Researcher: A tryptophan on one of the target's strands lies in the site, beside a helix and several loops. The target is a DUF4440 domain-containing protein from Cytophagales, and the binder is a nanobody, numbered sequentially along its chain.

Target sequence: MPTTATSIRDEIRRANDTFEASFARGDSAAIARLYTDGGVVLPTGMEPIQGTAGIQAFWQGAMEMGIKQVKLKTREVEELEDTAIELGNYTLFAGNGQQIDQGKYMVVWKEQGGHWKLHQDIWNTNIPAAS

Starting nanobody: QVQLQESGGGLVQAGGSLRLSCAVSGSIPFFESLDWYRQAPGKQRELVASLIRGRSPNYADSVKGRFTITRDNAKNTVYLQMNSLKPEDTAVYYCHALNNLGFSSNFSKDYWGQGTQVTVSS

Co-folded model of the target and the binder:
Amino acid sequence: MPTTATSIRDEIRRANDTFEASFARGDSAAIARLYTDGGVVLPTGMEPIQGTAGIQAFWQGAMEMGIKQVKLKTREVEELEDTAIELGNYTLFAGNGQQIDQGKYMVVWKEQGGHWKLHQDIWNTNIPAAS
Amino acid sequence: QVQLQESGGGLVQAGGSLRLSCAVSGSIPFFESLDWYRQAPGKQRELVASLIRGRSPNYADSVKGRFTITRDNAKNTVYLQMNSLKPEDTAVYYCHALNNLGFSSNFSKDYWGQGTQVTVSS
């Protein structure tokens, strides 16, 4: 009898697909629900933003700045019992399809209510600052 | 849908004071900077005062010691207190906001108010 457990990498890919789709349709509330209740985003140059309302406002702000599409590419996943650590690359696009940022991220994933969710989310750009 | 609306401009005698207000509305609760610019007739728009996140307020040399920029987070409003006004301060004053949101520094979005006229008579 074959016993196949869904790998954590497959579950993370599905969650990242949902993140991408929700972003493409401008649904910041759906994106915020992908985080744990105590989730945090850690953007460069600002204090941590914790919790569903703050995270929703942050991603809504990103959409209003003109980011219309996000692509996420998982590089590595390490599973540690009830926690997973994802390393990946992101690419951001404007509404005309122009690439406007590219970088890397690390996400700590936790299981909440039977679903793997983003718990800690940090990223930074690969694009050097203009001198 | 960020919107900036200035108020508080008007006519004032040299040596007088005015306080400009900029009401910030919309869905974004955080900005990299909140600024005041001014533009006199026939001149380029110039930075007057700036509140950059995590830094002390910054001022143009021509207004240091006379102007003060502040923010009231509860009212989501930015102020410019202008003291010891001179005829050279006559300009349209614009509220400005800049978002970077922690992405590439070459990717930012700025927002401008419609401006408020300040006229300083000699």

How do they meet?

Modeller: The binder's CDR3 loop reaches that tryptophan, Trp123, and lies against the target's helix around Phe58 and Met65, with CDR1 alongside. Structures and outcomes alike are computed, with a predicted interface score standing in for binding experiments. Each variant is compared with the parent sequence, the best design so far.

Researcher: What does p.Pro29Leu + p.Ser108Glu do to the binder? Pro29 rests on target Ala57, and Ser108 grazes target Met65.

Modeller: The score is about level, so the parent sequence stays. Leu29 only brushes Ala57, and Glu108 finds no steady partner. Binder Arg53 gains a hydrogen bond to the target's Gly45 backbone, perhaps offsetting several lost CDR1 contacts.

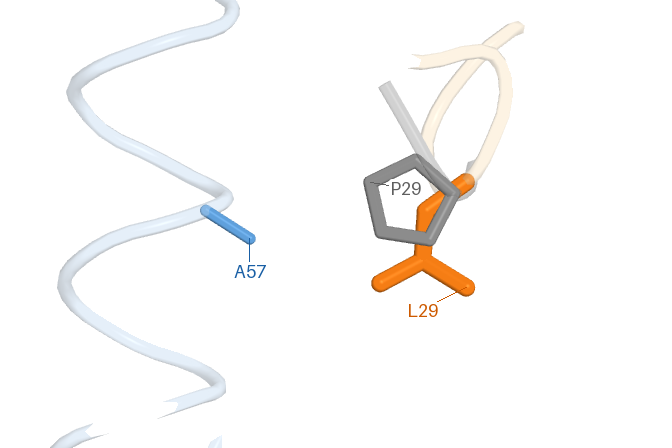
The p.Pro29Leu replacement near Ala57, with the old side chain gray, the new one orange and target residues blue. Only one of the repeated predictions is pictured each time, with dashes for its possible hydrogen bonds; the discussion ignores those that don't recur across predictions.

Researcher: And p.Ser27Lys + p.Phe30Ile? Ser27 hydrogen-bonds to target Glu64, while Phe30 lies against target Met46, Ile49 and Phe58.

Modeller: That variant is inferior by the score and is dropped. It has no reliable predicted placement, so the contacts cannot explain the loss or implicate either replacement.

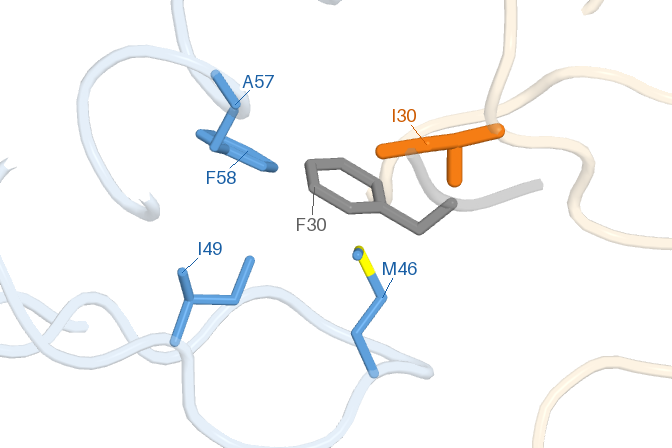
The p.Phe30Ile replacement with target Met46, Ile49, Ala57 and Phe58.

Researcher: In CDR3, Asn99 sits against target Met65. What about p.Asn99Met?

Modeller: It is superior by the score and becomes the parent sequence. Met99 still meets Met65, although binder Ile28 loses touch with target Gly61. A flexible, nonpolar side chain probably suits the target's methionine better than a polar amide does.

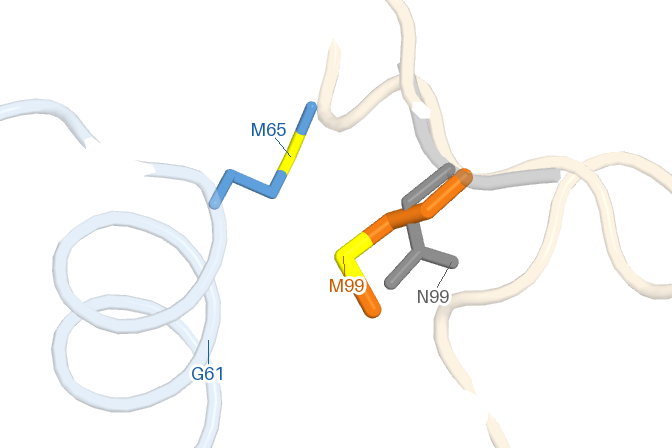
The p.Asn99Met replacement with target Gly61 and Met65.

Researcher: How does p.Phe30Asp + p.Phe107Tyr fare? Phe30 now covers target Met46, Ile49, Ala57 and Phe58, and Phe107 covers target Met65, Ile67 and Ile100.

Modeller: By the score it is inferior, and neither replacement is kept. Tyr107 retains those partners and adds a hydrogen bond to the Met65 backbone, but Asp30 merely skims Met46. Putting a charge by a hydrophobic patch is the likelier cost, though the pair isn't separated.

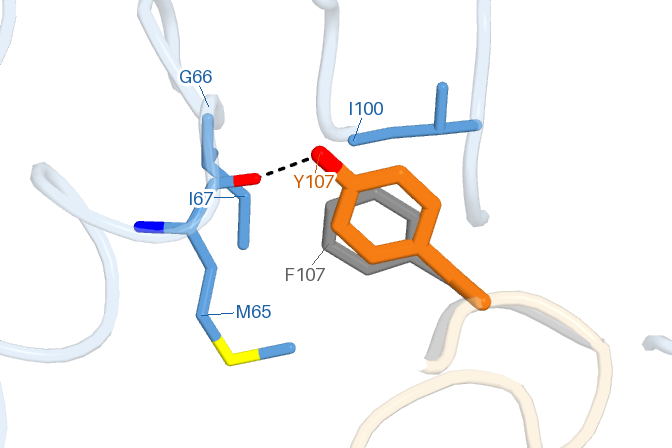
The p.Phe107Tyr replacement with target Met65, Gly66, Ile67 and Ile100.

Researcher: Consider p.Ser27Arg + p.Tyr111Asp. In this parent, Ser27 has no steady contact, and Tyr111 lightly touches target Glu64 and Met65.

Modeller: The score rates it inferior, so the parent stands. Arg27 lies against Glu64, while Asp111 makes no lasting contact. An aspartate near that glutamate may be unfavorable, but either replacement could be responsible.

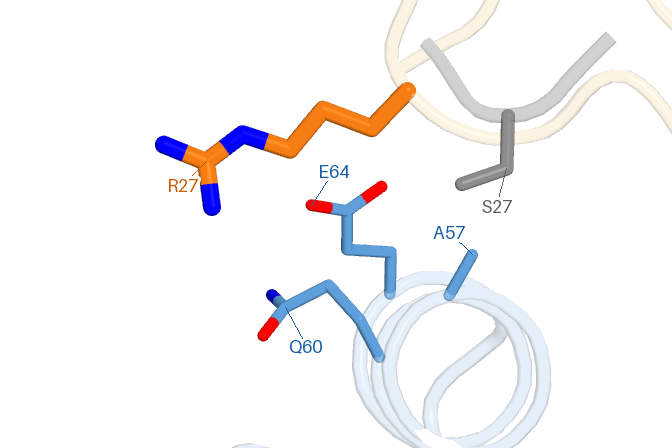
The p.Ser27Arg replacement with target Ala57, Gln60 and Glu64.

Researcher: What of p.Ser104Ala? Ser104 nestles against target Asp101 and Ile127, and makes a backbone hydrogen bond to Asp101.

Modeller: It ties, roughly, and isn't adopted. Ala104 preserves those contacts, though binder Asn106 loses its bond to the target's Ala130 backbone. The serine hydroxyl seems dispensable, since alanine offers the same backbone.

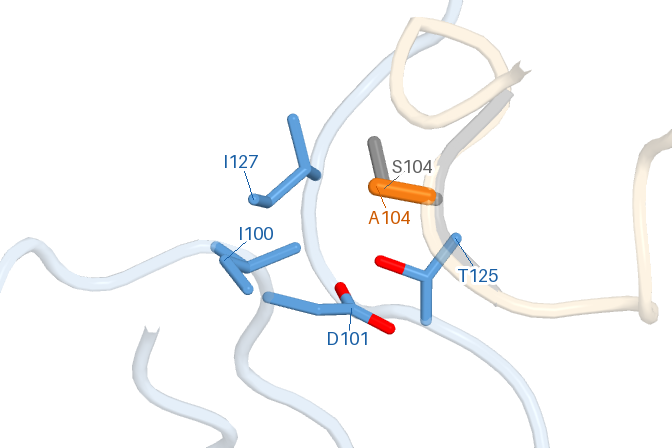
The p.Ser104Ala replacement with target Ile100, Asp101, Thr125 and Ile127.

Researcher: And p.Tyr111Phe, where the tyrosine grazes target Glu64 and Met65?

Modeller: The score is essentially unchanged, and the parent remains. Phe111 has no consistent target contact, suggesting that the hydroxyl contributes little.

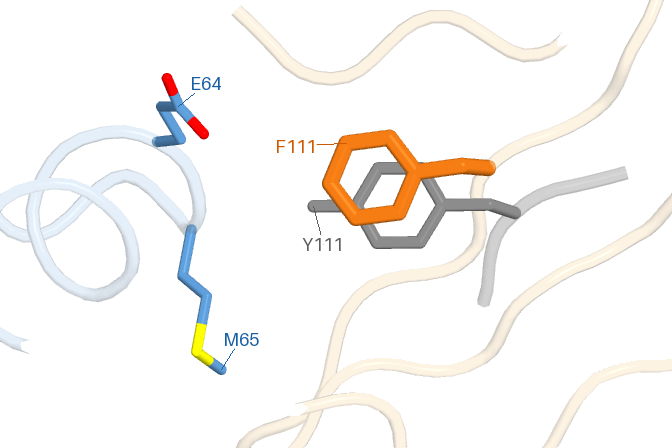
The p.Tyr111Phe replacement with target Glu64 and Met65.

Researcher: Take p.Arg53Gln + p.Ser104Val. Arg53, in CDR2, brushes target Gly45 and Met46, and Ser104 meets target Asp101 and Ile127.

Modeller: This variant is far inferior by the score and is discarded. The prediction cannot place it with confidence. Branched valine might crowd a spot that accommodates serine or alanine, but losing the arginine could also matter.

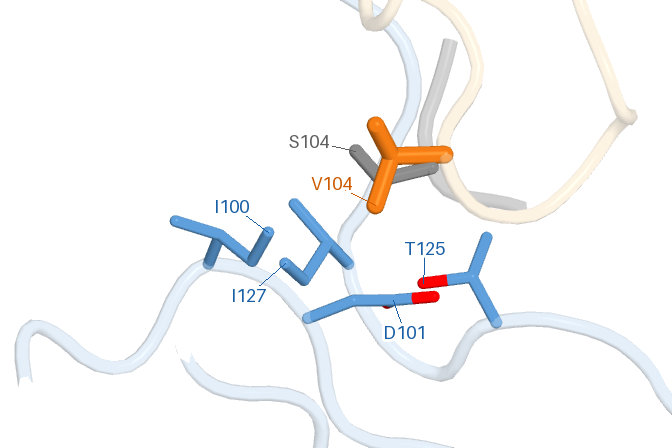
The p.Ser104Val replacement with target Ile100, Asp101, Thr125 and Ile127.

Researcher: What happens with p.Asn100Tyr + p.Phe107Ile? The binder's Asn100 skims target Met46 and Met65, while Phe107 rests on the target's Met65, Ile67 and Ile100.

Modeller: It is also set aside as far inferior by the score. With no trustworthy arrangement to inspect, the cause is uncertain. Isoleucine may cover less than the ring does, or tyrosine's bulk may disturb the loop.

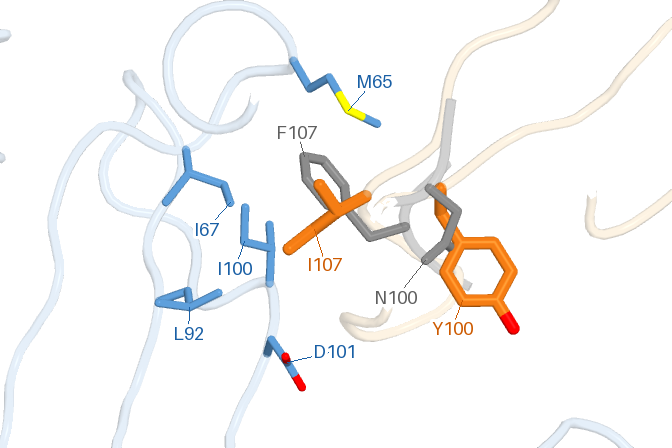
The p.Phe107Ile and p.Asn100Tyr replacements with target Met65, Ile67, Leu92, Ile100 and Asp101.

Researcher: How about p.Phe30Trp, at the ring touching target Met46, Ile49, Ala57 and Phe58?

Modeller: The score hardly distinguishes it from the parent, which stays. Trp30 reaches the same residues, so the patch appears to accept a larger ring without rewarding it.

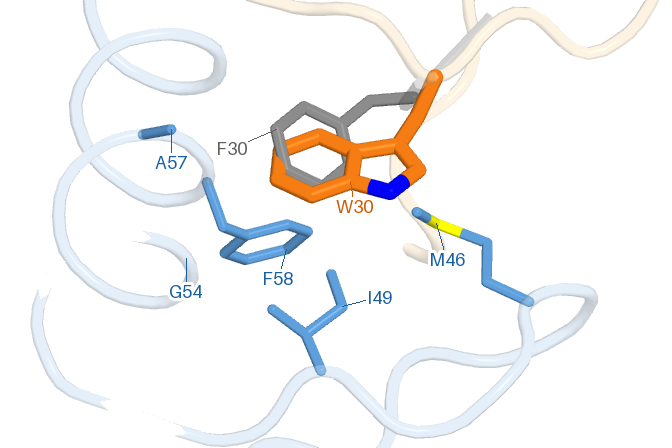
The p.Phe30Trp replacement with target Met46, Ile49, Gly54, Ala57 and Phe58.

Researcher: And p.Ser108Lys + p.Tyr111Phe? Both old residues lightly touch target Met65, and Tyr111 also brushes target Glu64.

Modeller: Together they are superior by the score, and both enter the parent sequence. Lys108 just grazes Met65, and Phe111 grazes Glu64. Elsewhere, binder Val2 gains a backbone hydrogen bond to Glu64, and Met99 reaches target Gly61. Since p.Tyr111Phe alone is neutral, the gain points to lysine or the combination. Positive charge may suit the acidic Glu64, though no direct pairing appears.

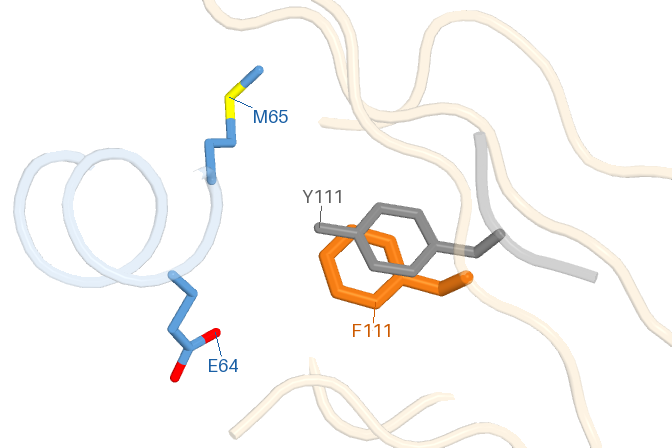
The p.Tyr111Phe replacement with target Glu64 and Met65.

Researcher: What does p.Pro29Ile + p.Phe30Leu do? Pro29 now lacks a steady partner, and Phe30 lies on target Ile49, Ala57 and Phe58.

Modeller: The pair is superior by the score and carries forward. Ile29 brushes target Met46, and Leu30 keeps only Phe58, so the contacts don't explain the gain. CDR1 may settle more comfortably, but neither replacement can take the credit alone.

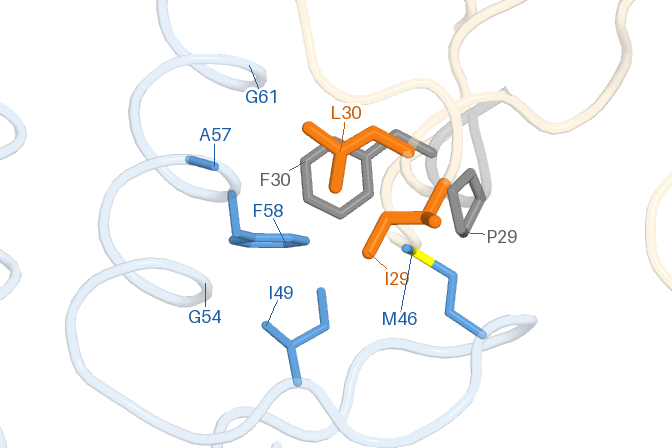
The p.Phe30Leu and p.Pro29Ile replacements with target Met46, Ile49, Ala57, Phe58 and Gly61.

Researcher: Consider p.Phe103Pro + p.Lys109Ala. Phe103 sits among target Phe58, Trp59, Ala62, Ile67, Leu92 and Trp123. Lys109 lies along target Met65 and hydrogen-bonds to the target's Glu64 backbone.

Modeller: By the score, that is far inferior, and the parent holds. No convincing bound arrangement emerges. Proline probably cannot fill that hydrophobic pocket, and alanine lacks lysine's reach, but their separate costs are unknown.

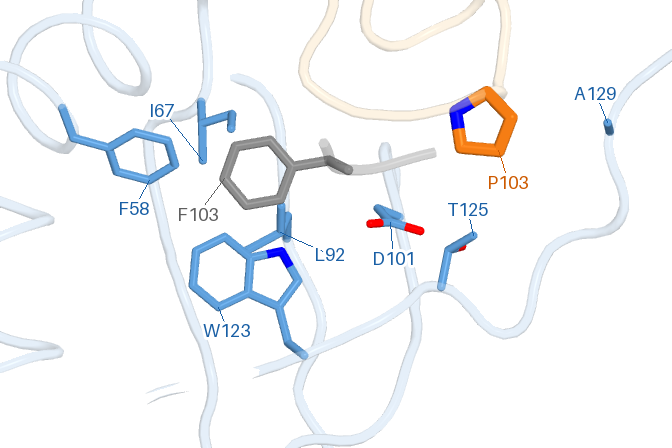
The p.Phe103Pro replacement laid onto the parent's pose, with target Phe58, Ile67, Leu92 and Trp123.

Researcher: And p.Leu101Phe + p.Phe107Leu? The binder's Leu101 contacts target Phe58, Gly61, Ala62 and Met65, while Phe107 spans target Met65, Ile67 and Ile100.

Modeller: The variant comes out far inferior by the score and isn't kept. Phe101 retains leucine's partners, but Leu107 holds only Ile100. Binder Gly102 loses its backbone bond to Trp123, and Phe103 trades target Ala62 for Tyr90. The redistributed bulk seems to shift the loop, even though both positions remain hydrophobic.

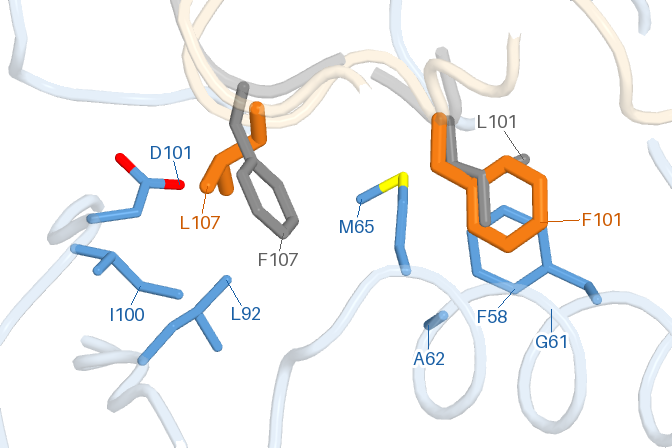
The p.Leu101Phe and p.Phe107Leu replacements with target Phe58, Ala62, Met65 and Ile100.

Researcher: What about p.Gly102His + p.Ser104Thr? Gly102 makes that backbone bond to target Trp123, and Ser104 makes one to target Asp101 while resting against it.

Modeller: The score marks it far inferior, leaving the parent in place. Both bonds disappear. His102 lies against target Thr44 and Gly45, and Thr104 only skims target Ile100, Asp101 and Ile127. Binder Phe103 gains a backbone bond to target Thr125. Larger side chains at one or both positions probably displace the loop.

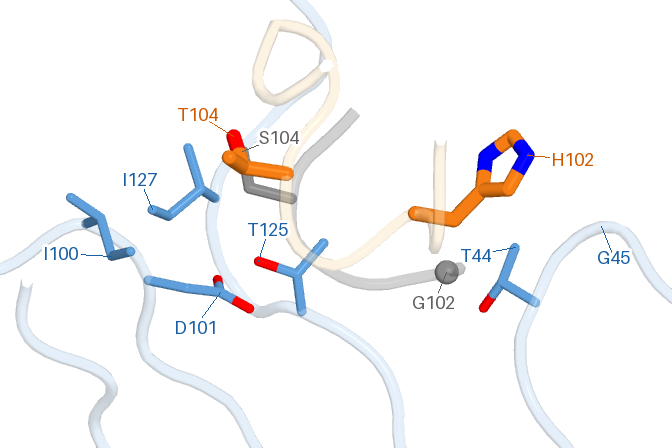
The p.Ser104Thr and p.Gly102His replacements with target Thr44, Gly45, Ile100, Asp101 and Ile127.

Researcher: How does p.Leu101Pro fare, given leucine's contacts with target Phe58, Gly61, Ala62 and Met65?

Modeller: It is far inferior by the score and is dropped. Pro101 retains only Met65. Binder Phe103 loses Phe58 and Ala62, and Lys109 loses its bond to target Glu64, despite new contacts elsewhere. Leucine likely both covers the helix and helps seat its neighbor, which a short, rigid proline does poorly.

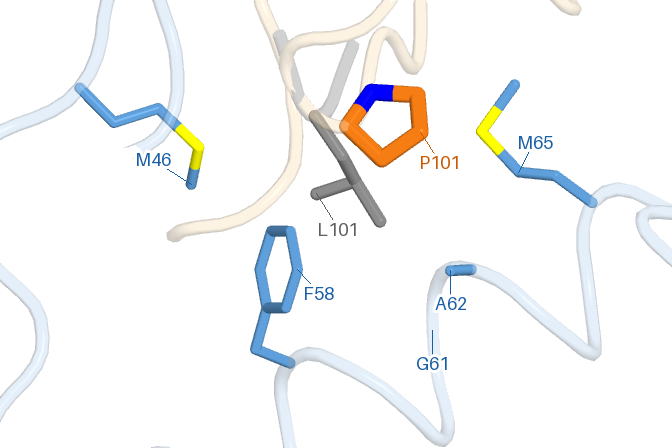
The p.Leu101Pro replacement with target Met46, Phe58, Gly61, Ala62 and Met65.

Researcher: Which design is best overall?

Modeller: The one carrying p.Pro29Ile + p.Phe30Leu + p.Asn99Met + p.Ser108Lys + p.Tyr111Phe. It is far superior to the start by the score, and its interface is confidently predicted.

Final nanobody: QVQLQESGGGLVQAGGSLRLSCAVSGSIILFESLDWYRQAPGKQRELVASLIRGRSPNYADSVKGRFTITRDNAKNTVYLQMNSLKPEDTAVYYCHALMNLGFSSNFKKDFWGQGTQVTVSS

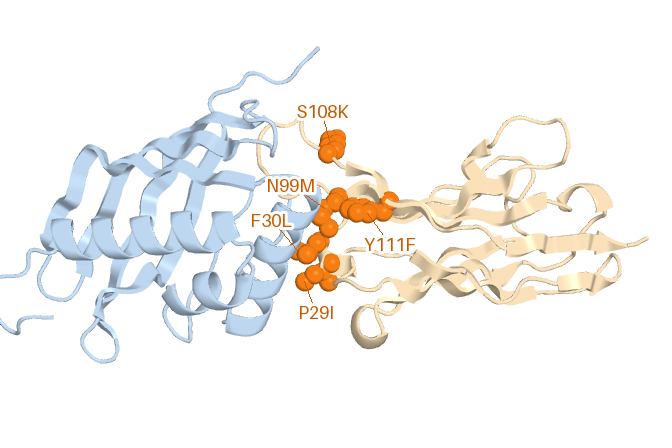
The whole final complex, with the target pale blue, the binder pale orange and side chains differing from the start as orange spheres.

Researcher: What does this target want from a binder?

Modeller: The predictions favor a closely fitted, hydrophobic CDR3. Leu101 covers the target's helix, Phe103 fills the pocket by Trp123, and an aromatic ring at binder position 107 spans target Met65, Ile67 and Ile100. Methionine suits position 99, beside Met65. Glycine at 102 and serine or alanine at 104 preserve backbone bonds to the target's Trp123 and Asp101.

At the edges, they favor a hydrophobic residue at binder position 30 against target Phe58, and the Lys108 and Phe111 combination. Binder Lys109, Gln1 and Val2 hydrogen-bond to target Glu64, and Arg53 bonds to the target's Gly45 backbone.

They disfavor proline at binder position 101. More tentatively, because these come from paired replacements, they argue against proline at 103, extra bulk at 101, 102 or 104, aliphatic side chains at 107, and aspartate at 30 or 111.